A nanobody against a DUF4258 protein

The site on this DUF4258 domain-containing protein from Methylopumilus poses a mixed chemical problem. Exposed hydrophobic side chains lie beside acidic patches and backbone groups that need hydrogen-bond partners, so a binder must cover the greasy parts without stranding the polar ones. All structures and binding effects described here were computed, and none was measured.

Target sequence: MEVLISHHAKVRMQQRAISEDMLESLLDFGQIRFNGQGTQILTFPKRVMKSLKKELNHKVFMKIERHLNLYAVMSSDGELITTGYRTKRLKGH

Starting nanobody: QVQLVESGGGLVQAGGSLRLSCAASGFPLSLGNNAWYRQAPGKEREWVAAIQRVGGDKKYADSVKGRFTISRDNAKNTVYLQMNSLKPEDTAVYYCYVLRRGAYWGQGTQVTVSA

The predicted pose of the binder on its target:
């Protein structure tokens, strides 16, 4: 993985049992939401999952589908700030 | 080794148009999330526009909606930002950005919009 992972994000990955493989899938295939402060929020919205079902090998898709609520927050410099599972609170698209 | 090189910046009068280009090497742009950012003097870098990798959705900051269009030419491995109806407030260094397993930035191209 070519992304710098902050100490905070490493702790969150361990606490929440988020593997690097799951995180890489989100970084490769997730939808990015950009806020005005330059941070980037990556998620798997339903529309993205429909597209991925058509594009990806079934085995790969099923792996991602188990983690639909996974999210990541990236700095504008590309460092992973934190990661976790959504509580269904969404700020925009 | 991913390289992003912006071009197309310059001096333009308000109401005018410019097209920025971001040519990539070492990596097919279609495999990443592509974006443009800008930074005006004394301000923080702000997001301008993006093409999502999955589905190809195009997104724009409210300040540029209806005036700017992001596009990609996969054969040339190049992302464009068409900027129309330019305002002095659009004056900034514009940066190409790609996210795929890592974050990659170009060195920037200056856009200056005079009254």

Numbering runs sequentially along each chain rather than by an antibody scheme. In the starting model, the nanobody's A35, Y37, W47 and A50 surrounded target F34. CDR2 lay against target F29, Q31 and I32, while R101 in CDR3 paired with target E24 and D28. Substitutions always refer to the nanobody, and each step was made on the baseline, the best design up to that point.

The first step set Q52→F and K58→T in CDR2, with G102→S in CDR3, against the starting design, and predicted binding was a tie. The phenylalanine packed on target Q31, I32 and F34 but gave up the glutamine's hydrogen bond to the I32 backbone. S102 bonded to the backbone of target E2 while neighbouring R101 lost its own backbone bonds, and position 58 made no lasting contact. Gains and losses may have cancelled, and the baseline stayed.

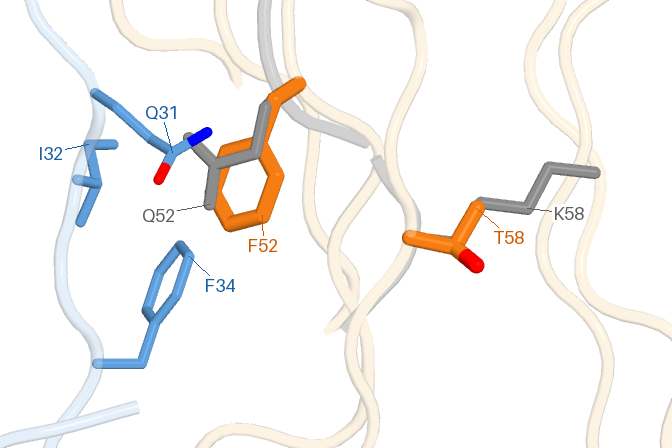
Q52→F and K58→T with target Q31, I32 and F34; in the close-ups, old side chains are gray, new ones orange and target residues blue. In every panel, a dashed line is a polar contact in that particular model; the text follows the consensus of the predictions, so the two can differ.

S30→R in CDR1 with D57→E in CDR2 probably made no difference to predicted binding. Neither residue at position 30 engaged the target. The longer acid at 57 kept the salt bridge to target R47 and added a hydrogen bond to target Q31, without displacing the baseline.

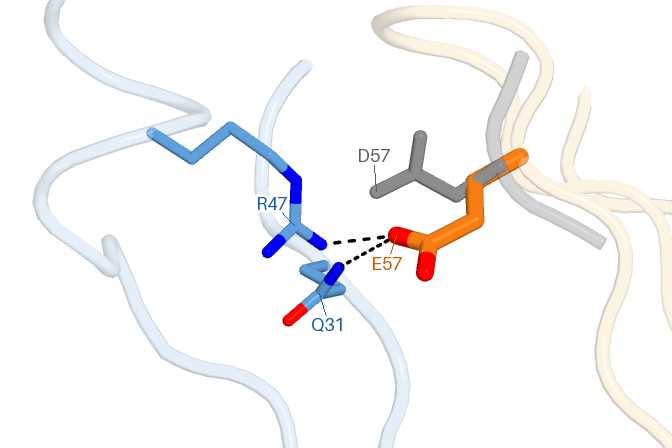
D57→E with target Q31 and R47.

With Q52→F, D57→E, K58→T and R100→G in CDR3, the modelled complex seemed more loosely bound. No reliable pose emerged. The first three substitutions had been tolerated in earlier sets, so suspicion fell on the glycine, which could loosen the loop, although the combination might equally have been responsible.

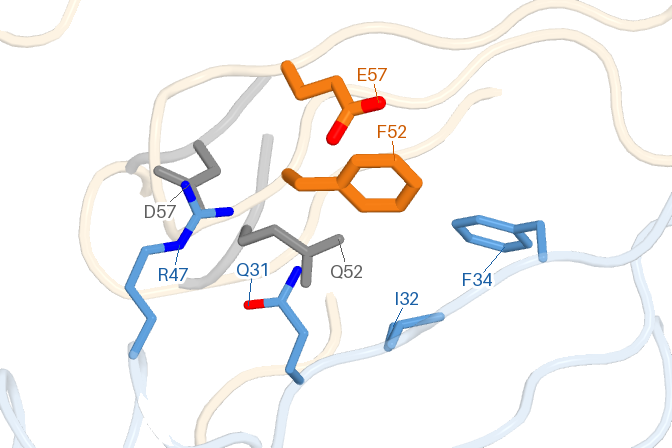
Q52→F and D57→E with target Q31, I32, F34 and R47.

For N33→R in CDR1 and G55→E in CDR2 versus the baseline, the predicted advantage went to the variant. The asparagine had simply packed on target I32. Arginine kept that contact and reached the backbone of target L26, L27 and G30, at the end of a helix where free carbonyls suit a positive hydrogen-bond donor. Nanobody R100 also paired with target D28, while the new glutamate found no steady partner. The arginine was the likelier contributor, though not tested alone, and both substitutions entered the baseline.

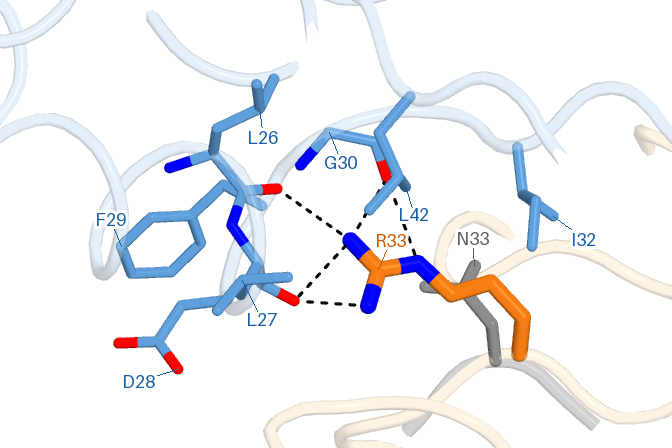
N33→R with target L26, L27, D28, F29, G30, I32 and L42.

Q52→K and V54→Q in CDR2, with Y97→D and L99→F in CDR3, probably impaired binding severely in the prediction. The variant had no dependable pose. Y97 had both packed on and hydrogen-bonded to target Q40, a reach that aspartate lacks, and lysine would have put a charge beside target I32.

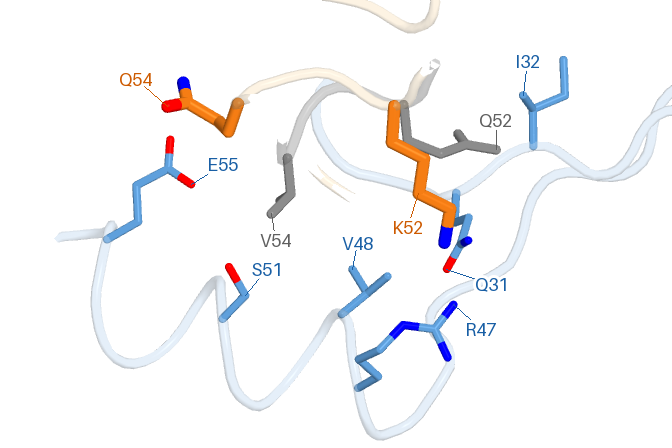
Q52→K and V54→Q, laid onto the earlier design's pose, with target Q31, I32, R47, V48, S51 and E55.

With S30→R, R33→N, Q52→L and A103→S in CDR3, the predicted complex seemed far more loosely bound. Leucine still packed on target Q31 but could not hydrogen-bond to the I32 backbone. N33 bonded there and to target G30, yet no longer reached L26 or L27. Nanobody R101 also lost its salt bridge to target E24, so the damage was probably distributed.

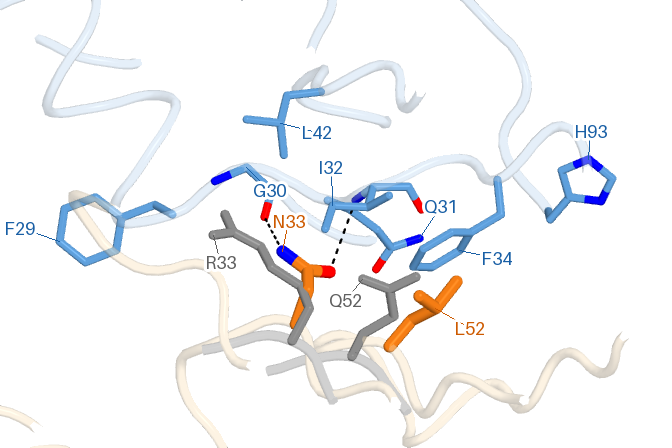
R33→N and Q52→L with target F29, G30, Q31, I32, F34, L42 and H93.

Comparing R33→H, D57→H, R100→I and Y104→K in CDR3 with the baseline, computed binding heavily favored the baseline. The variant could not be placed with confidence. It had given up the arginine at the target's helix end, along with the charges that paired with target R47 and D28, and any of these losses could have mattered.

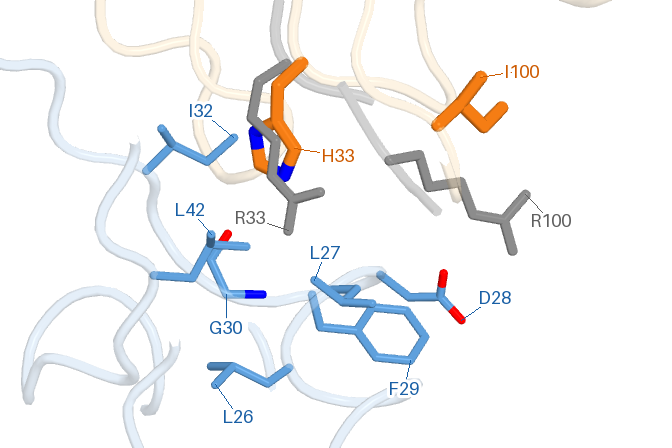
R33→H and R100→I with target L26, L27, D28, F29, G30, I32 and L42.

Q52→L, L99→F and Y104→E were predicted to impair binding greatly. Again the pose was uncertain. Leucine removed the polar group that bonded to the backbone of target I32, and a phenyl ring may have been too bulky where L99 had only grazed target I32, Q40, L42 and G78.

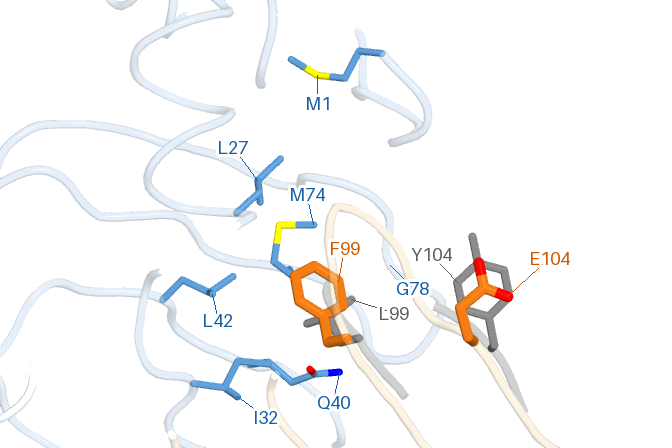
L99→F and Y104→E with target M1, L27, I32, Q40, L42, M74 and G78.

With S30→R, R33→N, K58→T and R100→G, the complex seemed more loosely bound in the model. Glycine forfeited the salt bridge to target D28, and N33 kept only target G30 among the arginine's backbone partners. Nanobody R53 bonded to the backbone of target L27, D28 and G30 but left target E55, apparently an insufficient exchange.

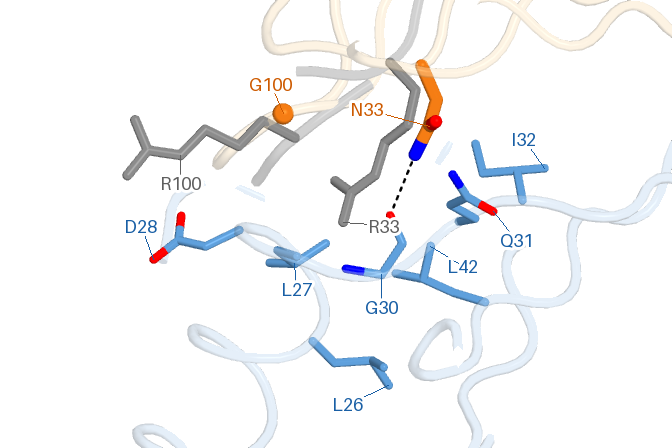
R33→N and R100→G with target L26, L27, D28, G30, Q31, I32 and L42.

R53→G and V54→L in CDR2, with R100→V, went against the baseline, and the baseline held the predicted advantage. R53 had packed on target F29 and paired with target E55, neither of which glycine could do. Valine dropped the salt bridge to target D28, and the leucine made only a glancing contact.

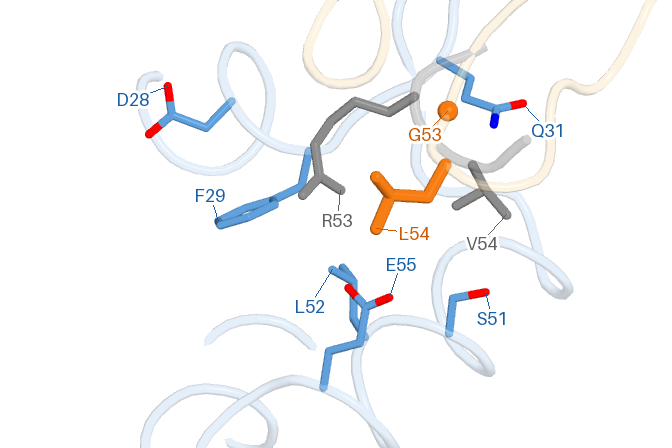
R53→G and V54→L with target D28, F29, Q31, S51, L52 and E55.

R33→N with R53→H probably weakened binding, according to the prediction. Histidine still packed on target F29 and bonded to its backbone, but the salt bridge to target E55 was gone. So were the bonds from position 33 to target L26 and L27, leaving the two substitutions hard to separate.

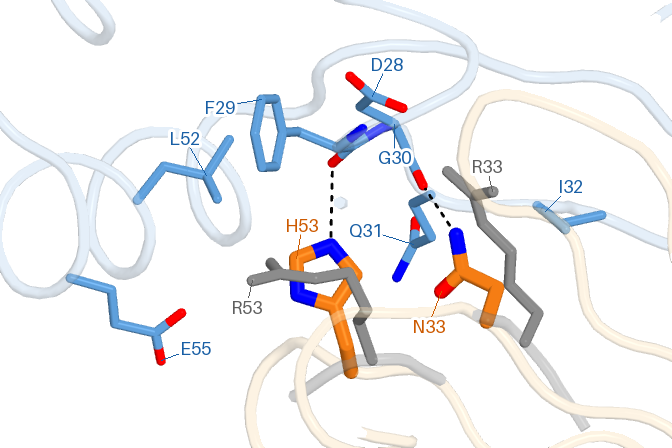
R33→N and R53→H with target D28, F29, G30, Q31, I32, L52 and E55.

With R33→N and L99→T, the computed complex seemed less tightly bound. Both new residues packed on target I32, but neither hydrogen-bonded to the helix end. Leaving that backbone without the arginine's bonds plausibly explained the loss.

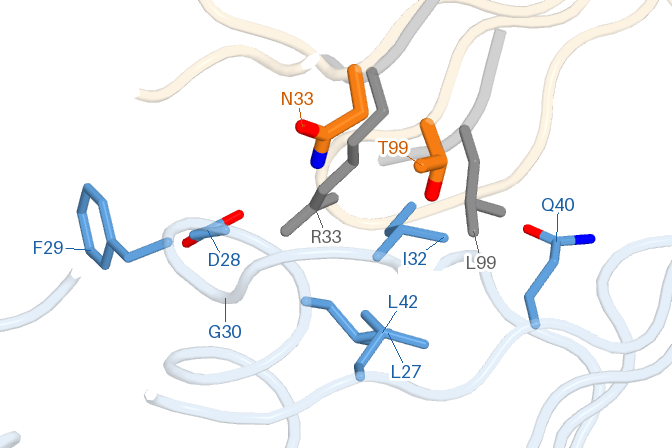
R33→N and L99→T with target L27, D28, F29, G30, I32, Q40 and L42.

For R33→Y, V54→E, D57→Y and R101→E versus the baseline, the predicted advantage lay overwhelmingly with the baseline. No convincing pose was found. The clearest chemical objection was the charge reversal at 101, which would set a carboxylate against target E24 and D28, though tyrosine at 57 also removed the acid facing target R47.

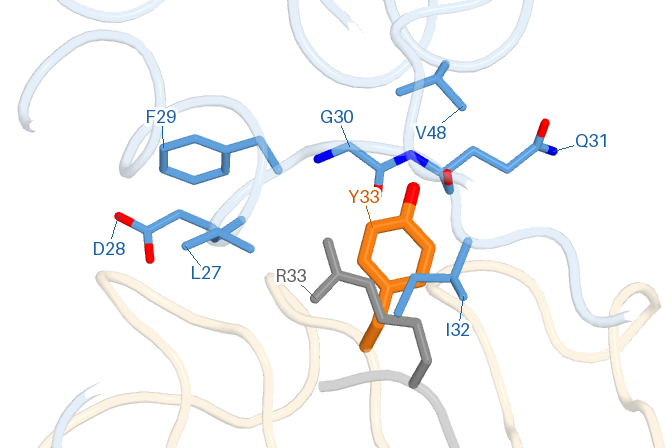
R33→Y with target L27, D28, F29, G30, Q31, I32 and V48.

A50→P in CDR2, R53→K and Y104→F were expected to impair binding sharply. The pose was unresolved. Two of these substitutions were conservative, whereas proline removes a backbone NH and may have distorted the strand where A50 packed on target F34.

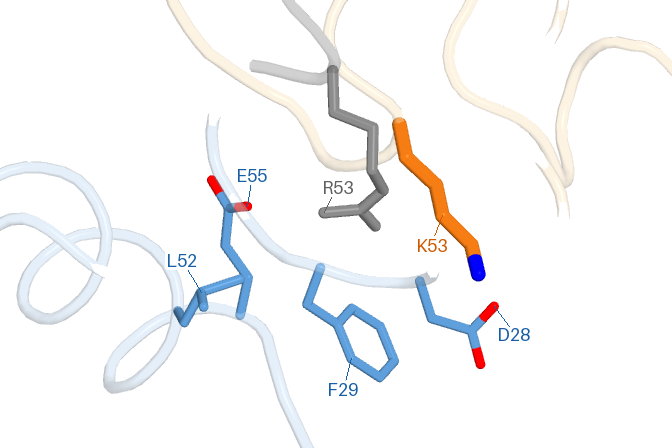
R53→K with target D28, F29, L52 and E55.

With R33→L, D57→Y and G102→Y, the modelled complex seemed much more loosely bound. There was no trustworthy pose to inspect. Leucine's side chain offers nothing to backbone carbonyls, tyrosine cannot form a salt bridge with target R47, and replacing the glycine may have strained CDR3.

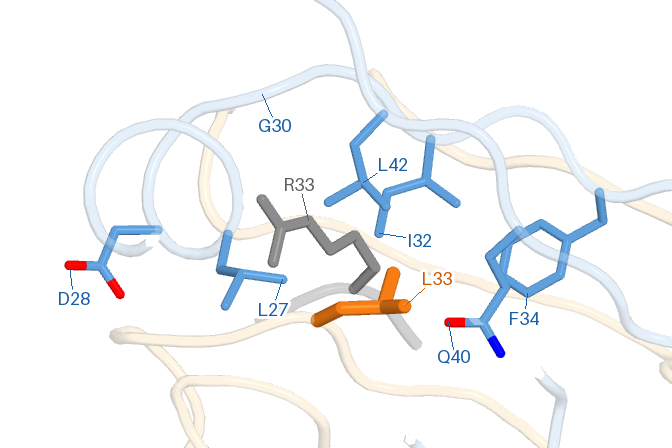
R33→L with target L27, D28, G30, I32, F34, Q40 and L42.

Against R33→W and Y97→Q, the baseline had a large predicted advantage. The variant found no well-defined placement. A rigid indole may have fitted poorly where arginine had reached the target's helix end, and glutamine lacked the ring that had packed on target Q40.

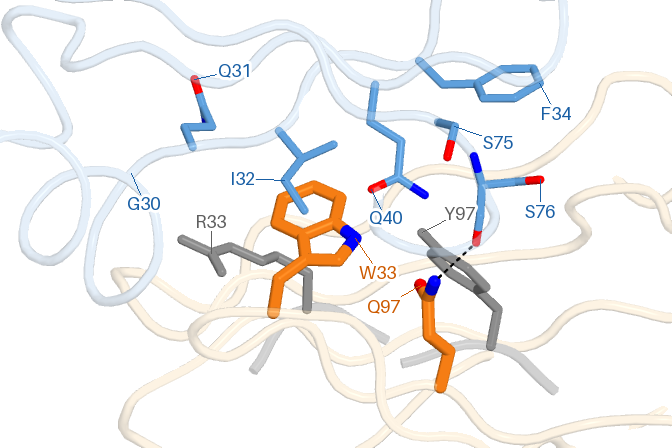
R33→W and Y97→Q with target G30, Q31, I32, F34, Q40, S75 and S76.

R33→N, E55→L, L99→T and A103→T probably improved binding, as computed. Leucine replaced an unengaged glutamate and packed on target R47 and S51, while nanobody V54 settled onto target F29 and L52. T103 made a backbone-to-backbone bond with target E2. T99 now bonded to the backbone of target L27 and N33 to G30, sharing much of the arginine's former job. Since R33→N and L99→T alone had lost ground, the difference came from position 55, position 103 or both. All four substitutions were carried forward.

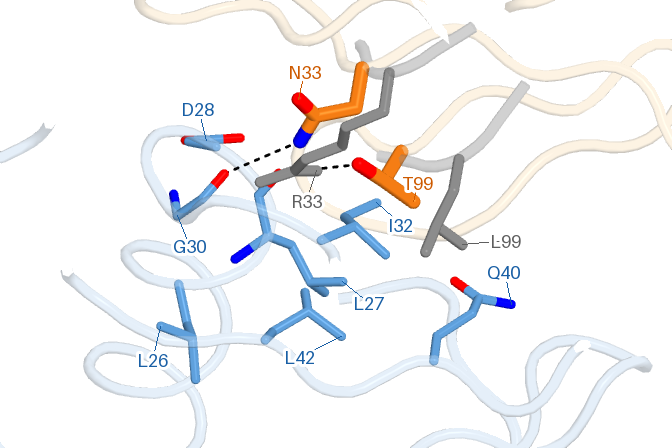
R33→N and L99→T with target L26, L27, D28, G30, I32, Q40 and L42.

With L31→Y in CDR1, Y97→D and T99→N, the predicted complex seemed far less tightly bound. Its pose could not be established. Aspartate again removed the ring from target Q40, and asparagine may not have reproduced the threonine's combined packing and hydrogen bonding at target L27.

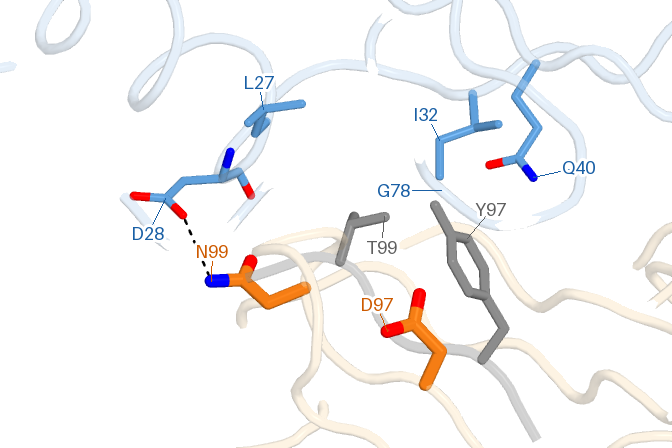
T99→N and Y97→D with target L27, D28, I32, Q40 and G78.

For P28→L and L31→D in CDR1, with R53→H, the predicted advantage over the baseline went to the variant. Histidine kept the packing on target F29 and exchanged the salt bridge to target E55 for a bond to the D28 backbone. T103 gained a bond to the backbone of target G78, although D57 lost its salt bridge to target R47. L28 stayed clear of the target and D31 only brushed it, so contacts did not explain their part. R53→H had appeared in a losing pair earlier and could not be credited alone. All three were kept.

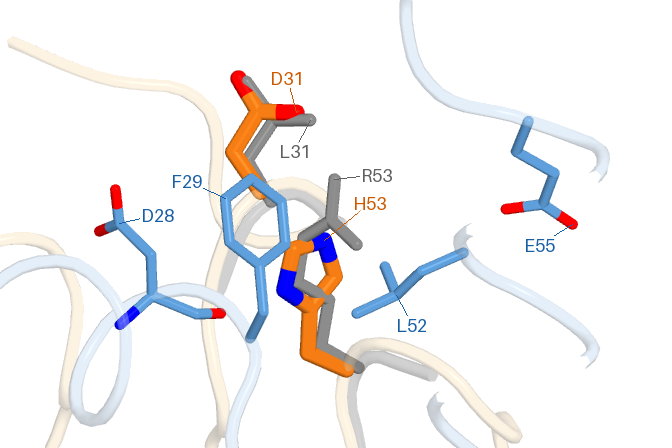
R53→H and L31→D with target D28, F29, L52 and E55.

That variant was the best overall, with a confidently modelled interface and much stronger predicted binding than the start. Its net substitutions were P28→L, L31→D, R53→H, G55→L, L99→T and A103→T.

Final nanobody: QVQLVESGGGLVQAGGSLRLSCAASGFLLSDGNNAWYRQAPGKEREWVAAIQHVLGDKKYADSVKGRFTISRDNAKNTVYLQMNSLKPEDTAVYYCYVTRRGTYWGQGTQVTVSA

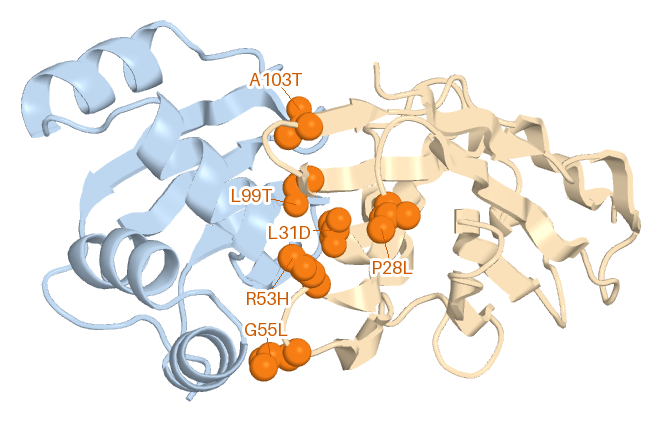
The final complex, with the target pale blue, the nanobody pale orange and side chains that differ from the start as orange spheres.

For this target, the predictions favor a hydrophobic cradle for its F34, formed by nanobody A35, Y37, W47 and A50, and tyrosines at 37 and 97 bonded to its Q40. They favor Q52 against the backbone of target I32, and nonpolar V54 and L55 over the patch around target F29, V48 and L52. The target's backbone from L27 to G30 suits hydrogen-bond donors, whether R33 or the final combination of N33, H53 and T99. Its acidic E24 and D28 suit arginine at 101, while T103 ties CDR3 to target E2 and G78.

The predictions disfavor aromatic residues or leucine at 33, leucine or lysine at 52, phenylalanine at 99, proline at 50, an acid at 101, and loss of Y97 or R100. Each appeared only alongside other substitutions, so these are cautions rather than isolated effects.